Mutating a nanobody against a nucleotidyl transferase domain protein

The target is a polymerase nucleotidyl transferase domain-containing protein from Eubacteriales.

Target sequence: MSQNVKIYKENYENLPGRFIEKIEHDIRYLLERDIAGLKRVYLFGSCARGNVRSSSDVDLMVVTEQKISDRALAADIRWSLDEPINGVRTDVVYKNEASEGMQGVFENVVNREKKMILEVLG

Starting nanobody (VHH), numbered sequentially along the chain: EVQLVESGGGLVQPGGSLTLSCAASGFTFSSYSTAWYRQAPGKKRELVAAILKGGSTIYMDSVKGRFTISRDNAKNSVYLQMNSLRAEDTAVYYCARKGKLNSFIDSWGQGTLVTVSS

Here is the predicted structure of the unmutated complex.
């Protein structure tokens, strides 16, 4: 069954090209993995702030309706995206809709800077 | 031509051990991350263990402590030592290579059957 999705290119299109390429690769990868209950993906960290350096990573928050129960899939995704493409690696943080709203110093910083890049509609 | 050829599968009793081997050819073996996946009848193929080109290893929780992935760059081979085998470990085991240009597996072996049965 195909997913109905929206990609928010405006939230990463001004980054240097190799970061754009990695982010677009990561979106394709995540969609191909058919993650149960996937709702949205946010960019955070230096890519979301727009102040990347040559050593910067892509930081993605993958949000699902329920906590991911398939631990093998979660590990497979994490190790798969961690390996660099054109020198860019990706760190993945998993959240569900309940944990996305948690408060704290660290969560407040991430919530202020995060930018949606992928939304699953319906 | 990229080739991954598994061997070492067979029938074993619960609690037994097997060593799977994967011989690689047609590429610079030491430059790629490799992994073992398995597929039981009626189930999807799932990660068992991976060894990154830098040497780090990853295991799914159900095999941690029982299985060991290793590689020998001089022999272009990756191995899976399986100890304390259980009925739920019965599956076809596949050697896999992760692509350099993307994060997908770009090469699979033919698979080797492991049957754990009393």
């Amino acid at each position: 069954m195909s997913q109905n999705v929206k990609i928010y290119k405006e939230n990463y299109e001004n980054l240097p090209g190799r970061f754009i390429e990695k982010i677009e690769h990561d979106i394709r990868y995540l969609l191909e993995r058919d993650i149960a209950g996937l709702k949205r993906v946010y960019l955070f960290g230096s890519c979301a702030r727009g102040n990347v350096r040559s050593s910067s990573d892509v930081d993605l928050m993958v949000v699902t309706e329920q906590k991911i129960s398939d631990r093998a899939l979660a590990a497979d995704i994490r190790w798969s995206l961690d390996e660099p493409i054109n020198g860019v690696r990706t760190d993945v943080v998993y959240k569900n809709e309940a944990s996305e709203g948690m408060q704290g110093v660290f969560e407040n910083v991430v919530n202020r800077e995060k930018k949606m890049i992928l939304e699953v509609l319906g | 031509e990229v080739q991954l050829v598994e061997s070492g599968g067979g029938l074993v009793q619960p609690g037994g051990s097997l060593t799977l081997s994967c011989a690689a050819s047609g590429f610079t073996f030491s430059s790629y991350s490799t992994a073992w996946y398995r597929q039981a009848p009626g189930k999807k193929r799932e990660l068992v263990a991976a060894i990154l080109k830098g040497g780090s290893t990853i295991y799914m929780d159900s095999v941690k402590g029982r299985f060991t992935i290793s590689r020998d760059n001089a022999k272009n081979s990756v191995y899976l030592q399986m100890n304390s085998l259980r009925a739920e470990d019965t599956a076809v085991y596949y050697c896999a290579r992760k692509g350099k240009l993307n994060s997908f597996i770009d090469s699979w072996g033919q698979g080797t059957l492991v049957t754990v049965s009393s």

All structures and binding outcomes here come from computation rather than measurement.

Problem: Does F104V, in the binder's CDR3, raise, lower or preserve binding to the target?

Solution: It lowers predicted binding sharply. In the starting design, F104 rests against Y29 and E32 on a target helix. With valine, the binder cannot be placed reliably on the target. A short, branched side chain probably cannot cover the surface that the phenyl ring does. The starting design remains the parent, the best design so far and the one that receives the next mutation.

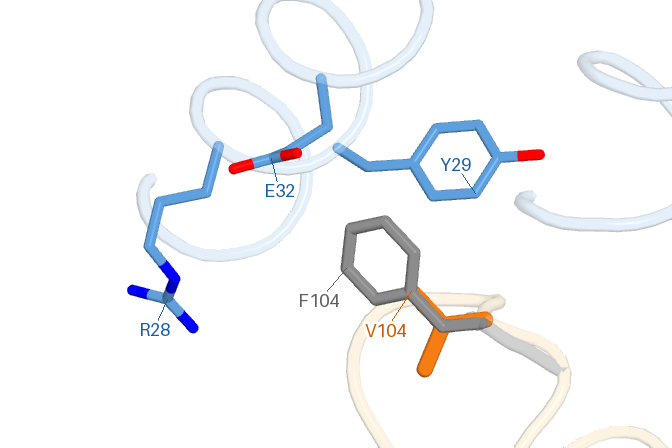
F104V overlaid on the parent's pose, with the old side chain in gray, the new one in orange, and target R28, Y29 and E32 in blue. Only one of the repeated predictions is pictured each time, with dashes for its possible hydrogen bonds; a bond that most other predictions lack is treated as absent in the text.

Problem: Could L101Y, also in CDR3, weaken the interaction with the target?

Solution: Unlikely; it is predicted to strengthen it. Leucine only grazes target I85, and tyrosine only grazes E83 and I85. Further along the loop, however, binder S103 gains a hydrogen bond and packing with target H25, and binder F104 now meets H25 too. The benefit may therefore be indirect, through a better-seated loop. L101Y is carried forward.

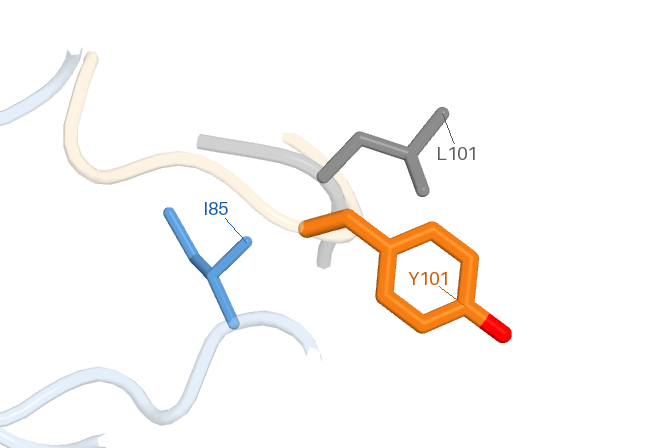
L101Y beside target I85.

Problem: Should I expect S103H, in CDR3, to leave binding intact, or change it?

Solution: Expect a large change for the worse. S103 hydrogen-bonds to target H25 and the backbone of S80 while nestling among H25, Y29 and S80. The histidine variant yields no trustworthy model of the complex. Its ring is probably too large for a spot that suits a small hydroxyl, and the parent keeps serine.

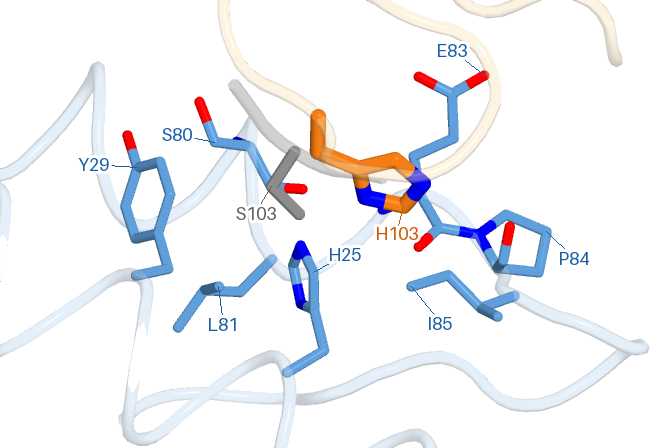
S103H among target H25, Y29, S80 and nearby residues.

Problem: What does S33F, in CDR1, do to binding?

Solution: It impairs predicted binding. In the parent, S33 lies against target W79, whereas phenylalanine makes only glancing contact with target E83. Binder Y37 picks up packing with W79, but binder F104 loses target R28. The added hydrophobic bulk seems to find nothing useful to cover, and the mutation is dropped.

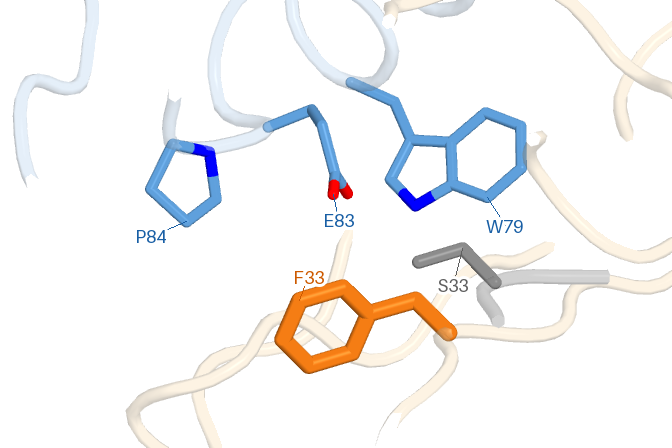
S33F with target W79, E83 and P84.

Problem: Does F104L raise, lower or preserve binding?

Solution: It lowers predicted binding. In this parent, F104 spans target H25, R28, Y29 and E32. Leucine holds on to Y29 and E32 and reaches target R33, but lets go of H25 and R28. Elsewhere, binder L52 and M60 gain contact with target E83 and A75 respectively, while binder L47 loses target A75 and D76, and binder K53 loses its salt bridge to E83. Being hydrophobic is apparently not enough at 104, so phenylalanine stays.

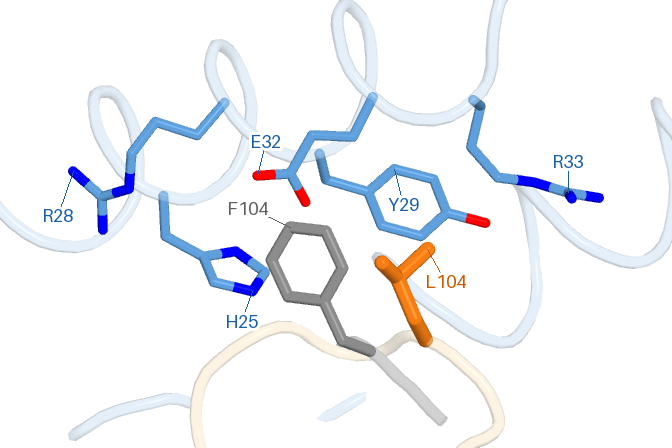
F104L with target H25, R28, Y29, E32 and R33.

Problem: Could F104G weaken the interaction?

Solution: Yes, it is predicted to weaken it greatly. Glycine removes the whole side chain that lies across target H25, R28, Y29 and E32, and no convincing bound arrangement emerges. Lost packing is the likely cause, perhaps compounded by a floppier CDR3. The parent is unchanged.

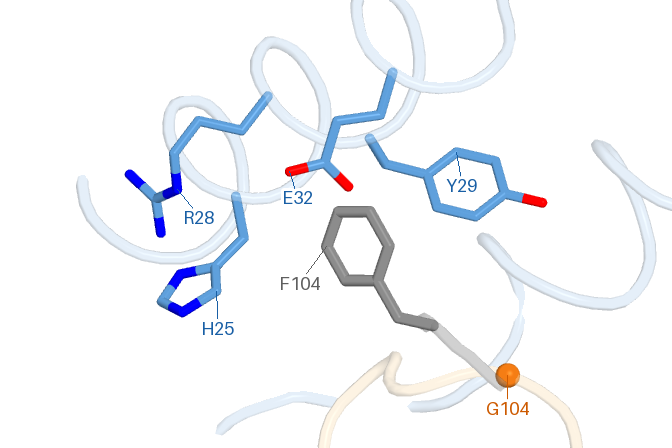
F104G with target H25, R28, Y29 and E32.

Problem: Should I expect S33Q to leave binding intact, or change it?

Solution: Expect a change for the worse. Glutamine trades serine's packing against target W79 for a hydrogen bond to target E83. A new hydrogen bond need not pay off, since both partners must give up water to form it. Taken with S33F, this suggests that the position prefers a small side chain. Serine is retained.

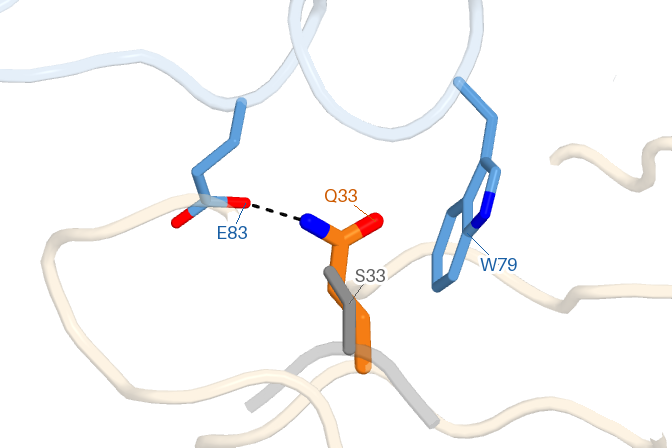
S33Q near target W79 and E83.

Problem: What does K98D, in CDR3, do to binding?

Solution: It severely impairs predicted binding. K98 hydrogen-bonds to the backbone of target W79 and S80, lies along W79 and E83, and forms a salt bridge with E83. With aspartate, the binder's position becomes uncertain. A short, negative side chain presumably cannot supply those hydrogen bonds and would repel E83. The parent keeps lysine.

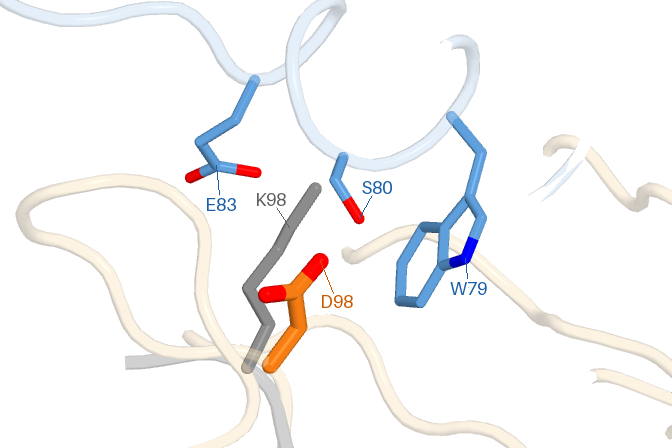
K98D overlaid on the parent's pose, with target W79, S80 and E83.

Problem: Does Y101D raise, lower or preserve binding?

Solution: It raises predicted binding substantially. Tyrosine brushes target E83 and I85, and aspartate is just as lightly engaged with E83, P84 and I85. Elsewhere, binder K98 gains packing against target S80. These contacts do not explain so large a gain, especially with an acid placed near E83. An effect on the shape of CDR3 is possible, as aspartate often suits turns. This variant becomes the parent.

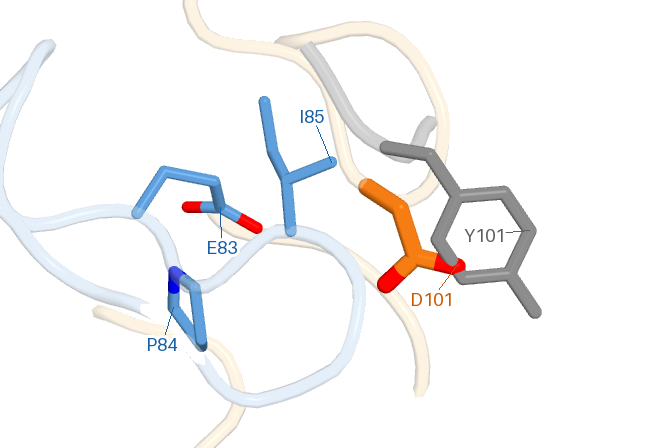
Y101D beside target E83, P84 and I85.

Problem: Could T34M, in CDR1, weaken the interaction?

Solution: Yes, the prediction is a much weaker interaction. T34 hardly reaches target W79, yet the methionine variant has no dependable docked structure. The contacts offer no explanation. This position usually faces into the nanobody's core, so the mutation might shift neighboring interface residues. Threonine stays.

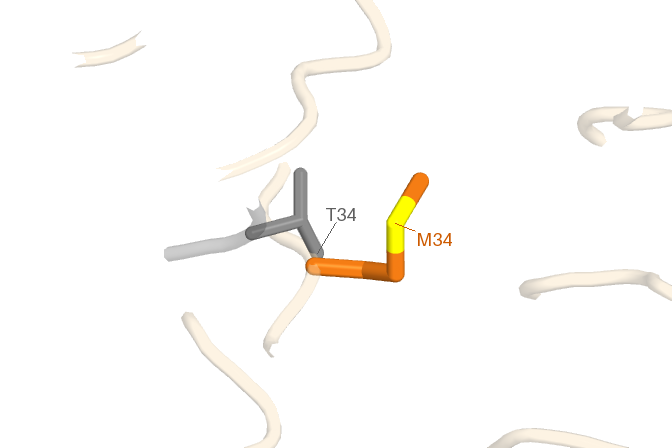
T34M, with no target residue close enough to be drawn.

Problem: Should I expect F104L, now on the parent carrying D101, to leave binding intact, or change it?

Solution: Expect it to become much worse. Where phenylalanine covers target H25, R28, Y29 and E32, leucine retains only Y29. Binder L52 and M60 again gain target E83 and A75, and the backbone of binder D101 hydrogen-bonds to H25. However, binder S33, E46 and L47 lose their packing with target W79, A72 and A75 respectively. Leucine falls short in both backgrounds and is again set aside.

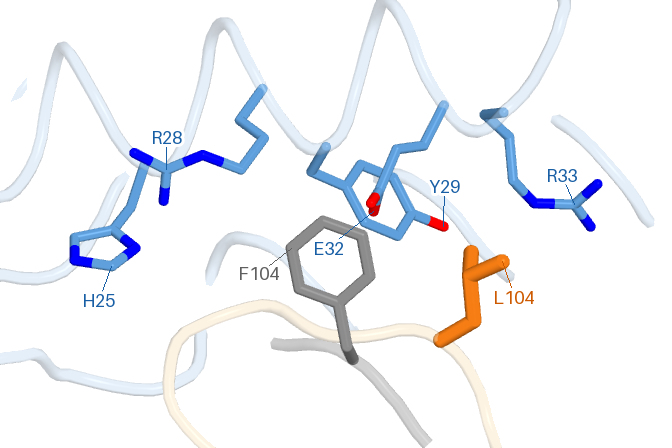
F104L in the D101 parent, with target H25, R28, Y29, E32 and R33.

Problem: What does F104W do to binding?

Solution: It greatly impairs predicted binding. Tryptophan is aromatic too, but the fit against target H25, R28, Y29 and E32 gives way to a complex that cannot be modelled with confidence. Since smaller and larger replacements both do worse, the site seems to want the particular size and flat shape of phenylalanine, which the parent keeps.

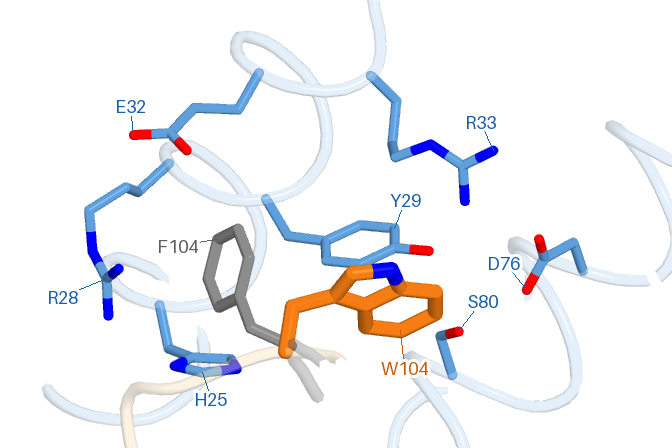
F104W overlaid on the parent's pose, with target residues including H25, R28, Y29 and E32.

Problem: Does N102P, in CDR3, raise, lower or preserve binding?

Solution: It lowers predicted binding by a wide margin. Asparagine only skims target H25, E83 and I85. Proline sits more closely against E83 and I85, and binder D101 gains a hydrogen bond to H25. In exchange, binder K98 loses both its hydrogen bond and its packing with target S80, and binder K53 loses target P84. Proline's constrained backbone may bend the loop at the expense of more valuable contacts. The mutation is not kept.

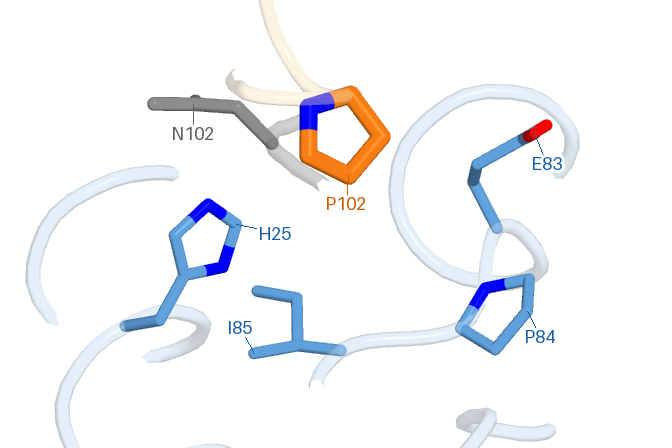
N102P with target H25, E83, P84 and I85.

Problem: Could D101G weaken the interaction?

Solution: Yes, it is expected to weaken it drastically. D101 has only marginal contact with target E83, P84 and I85, yet with glycine no clear binding mode is found. Merely shedding bulk is thus unlikely to explain why aspartate does better than tyrosine. The position may instead help set the loop's shape, which glycine could loosen. D101 remains.

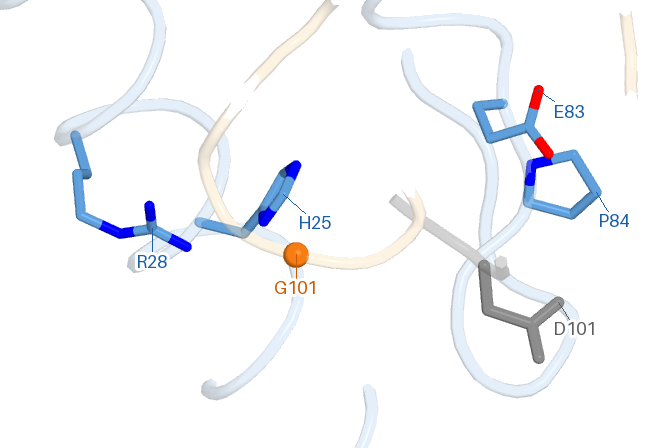
D101G overlaid on the parent's pose, with target H25, R28, E83 and P84.

Problem: Should I expect S103L to leave binding intact, or change it?

Solution: Expect a steep decline. Leucine still touches target H25 and Y29 and extends to E83 and I85, but the hydrogen bonds to H25 and the S80 backbone are gone, along with the packing against S80. Binder F104 also loses H25. As with histidine, a larger residue seems unable to replace serine's compact polar fit. The parent stands.

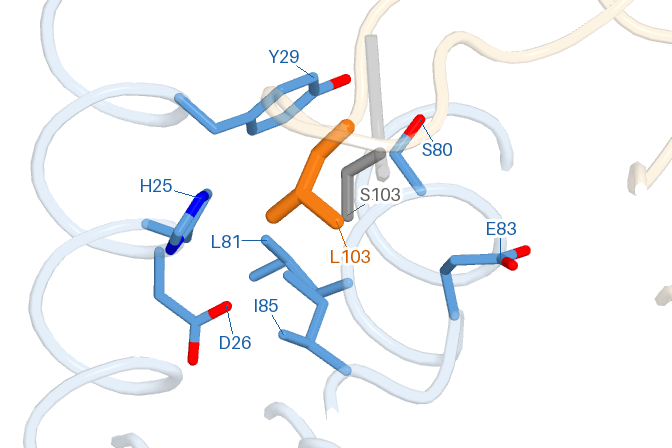
S103L among target residues including H25, Y29, S80, E83 and I85.

Problem: What does K98Y do to binding?

Solution: It strongly impairs predicted binding. Lysine ties the backbone of target W79 and S80 to the charged side chain of E83, while the tyrosine variant cannot be positioned with any certainty. Tyrosine and aspartate are very different, but both lack a positive charge on a long, flexible arm, which is probably what this site needs. K98 is retained.

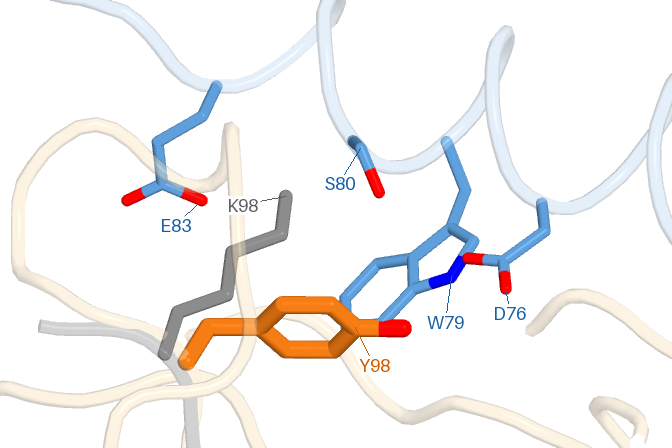
K98Y overlaid on the parent's pose, with target D76, W79, S80 and E83.

Problem: Does I58F, in CDR2, raise, lower or preserve binding?

Solution: It raises predicted binding. Isoleucine contacts only target W79, whereas phenylalanine spreads across R78, W79 and D82. Binder D61 also gains packing with target R71, although binder S33 and K53 lose theirs with target W79 and P84. The broader ring plausibly covers more of the helix around W79. I58F is carried forward.

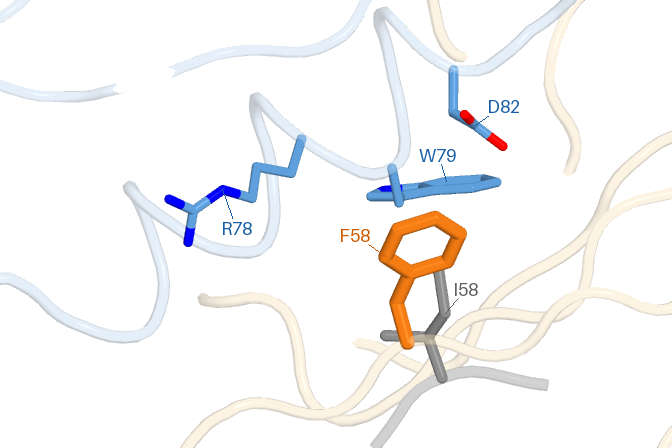
I58F with target R78, W79 and D82.

The best design overall is L101D+I58F relative to the start, and its predicted binding is far better than that of the starting nanobody.

Final sequence: EVQLVESGGGLVQPGGSLTLSCAASGFTFSSYSTAWYRQAPGKKRELVAAILKGGSTFYMDSVKGRFTISRDNAKNSVYLQMNSLRAEDTAVYYCARKGKDNSFIDSWGQGTLVTVSS

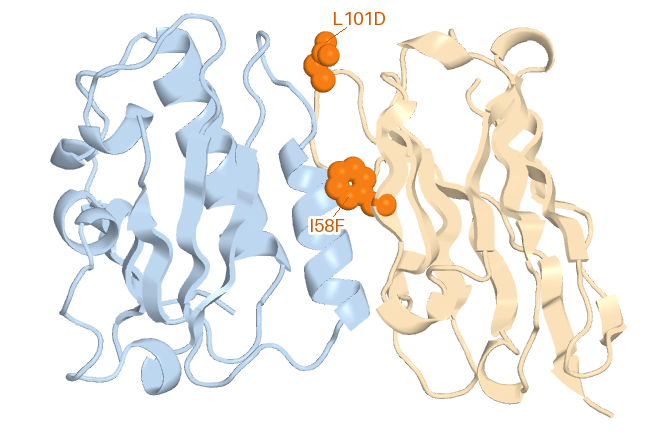
The final complex, with the target in pale blue, the binder in pale orange, and side chains that differ from the start as orange spheres.

So what does this target want? The predictions favor a binder that surrounds target W79 with hydrophobic side chains, here A35, L47, A50, L52, F58 and I105, with phenylalanine preferred to isoleucine at 58. Polar contacts border that patch: binder Y37 hydrogen-bonds to target D76 and W79, and binder K53 and D61 form salt bridges with target E83 and R71. Of these binder positions only 58 is varied, so the roles of the others rest on the modelled structure alone.

In CDR3, the predictions favor a long, positive lysine at 98 for target E83 and the backbone of W79 and S80. They also favor a small, hydrogen-bonding serine at 103 between target H25 and S80, and phenylalanine at 104 across target H25, R28, Y29 and E32. They argue against removing the positive charge at 98, enlarging 103, or making 104 either smaller or larger.

Binder positions with little direct contact matter too. At 101, the predictions rank aspartate above tyrosine and tyrosine above leucine, with glycine far below aspartate. They favor keeping a small serine at 33, and avoiding methionine at 34 and proline at 102.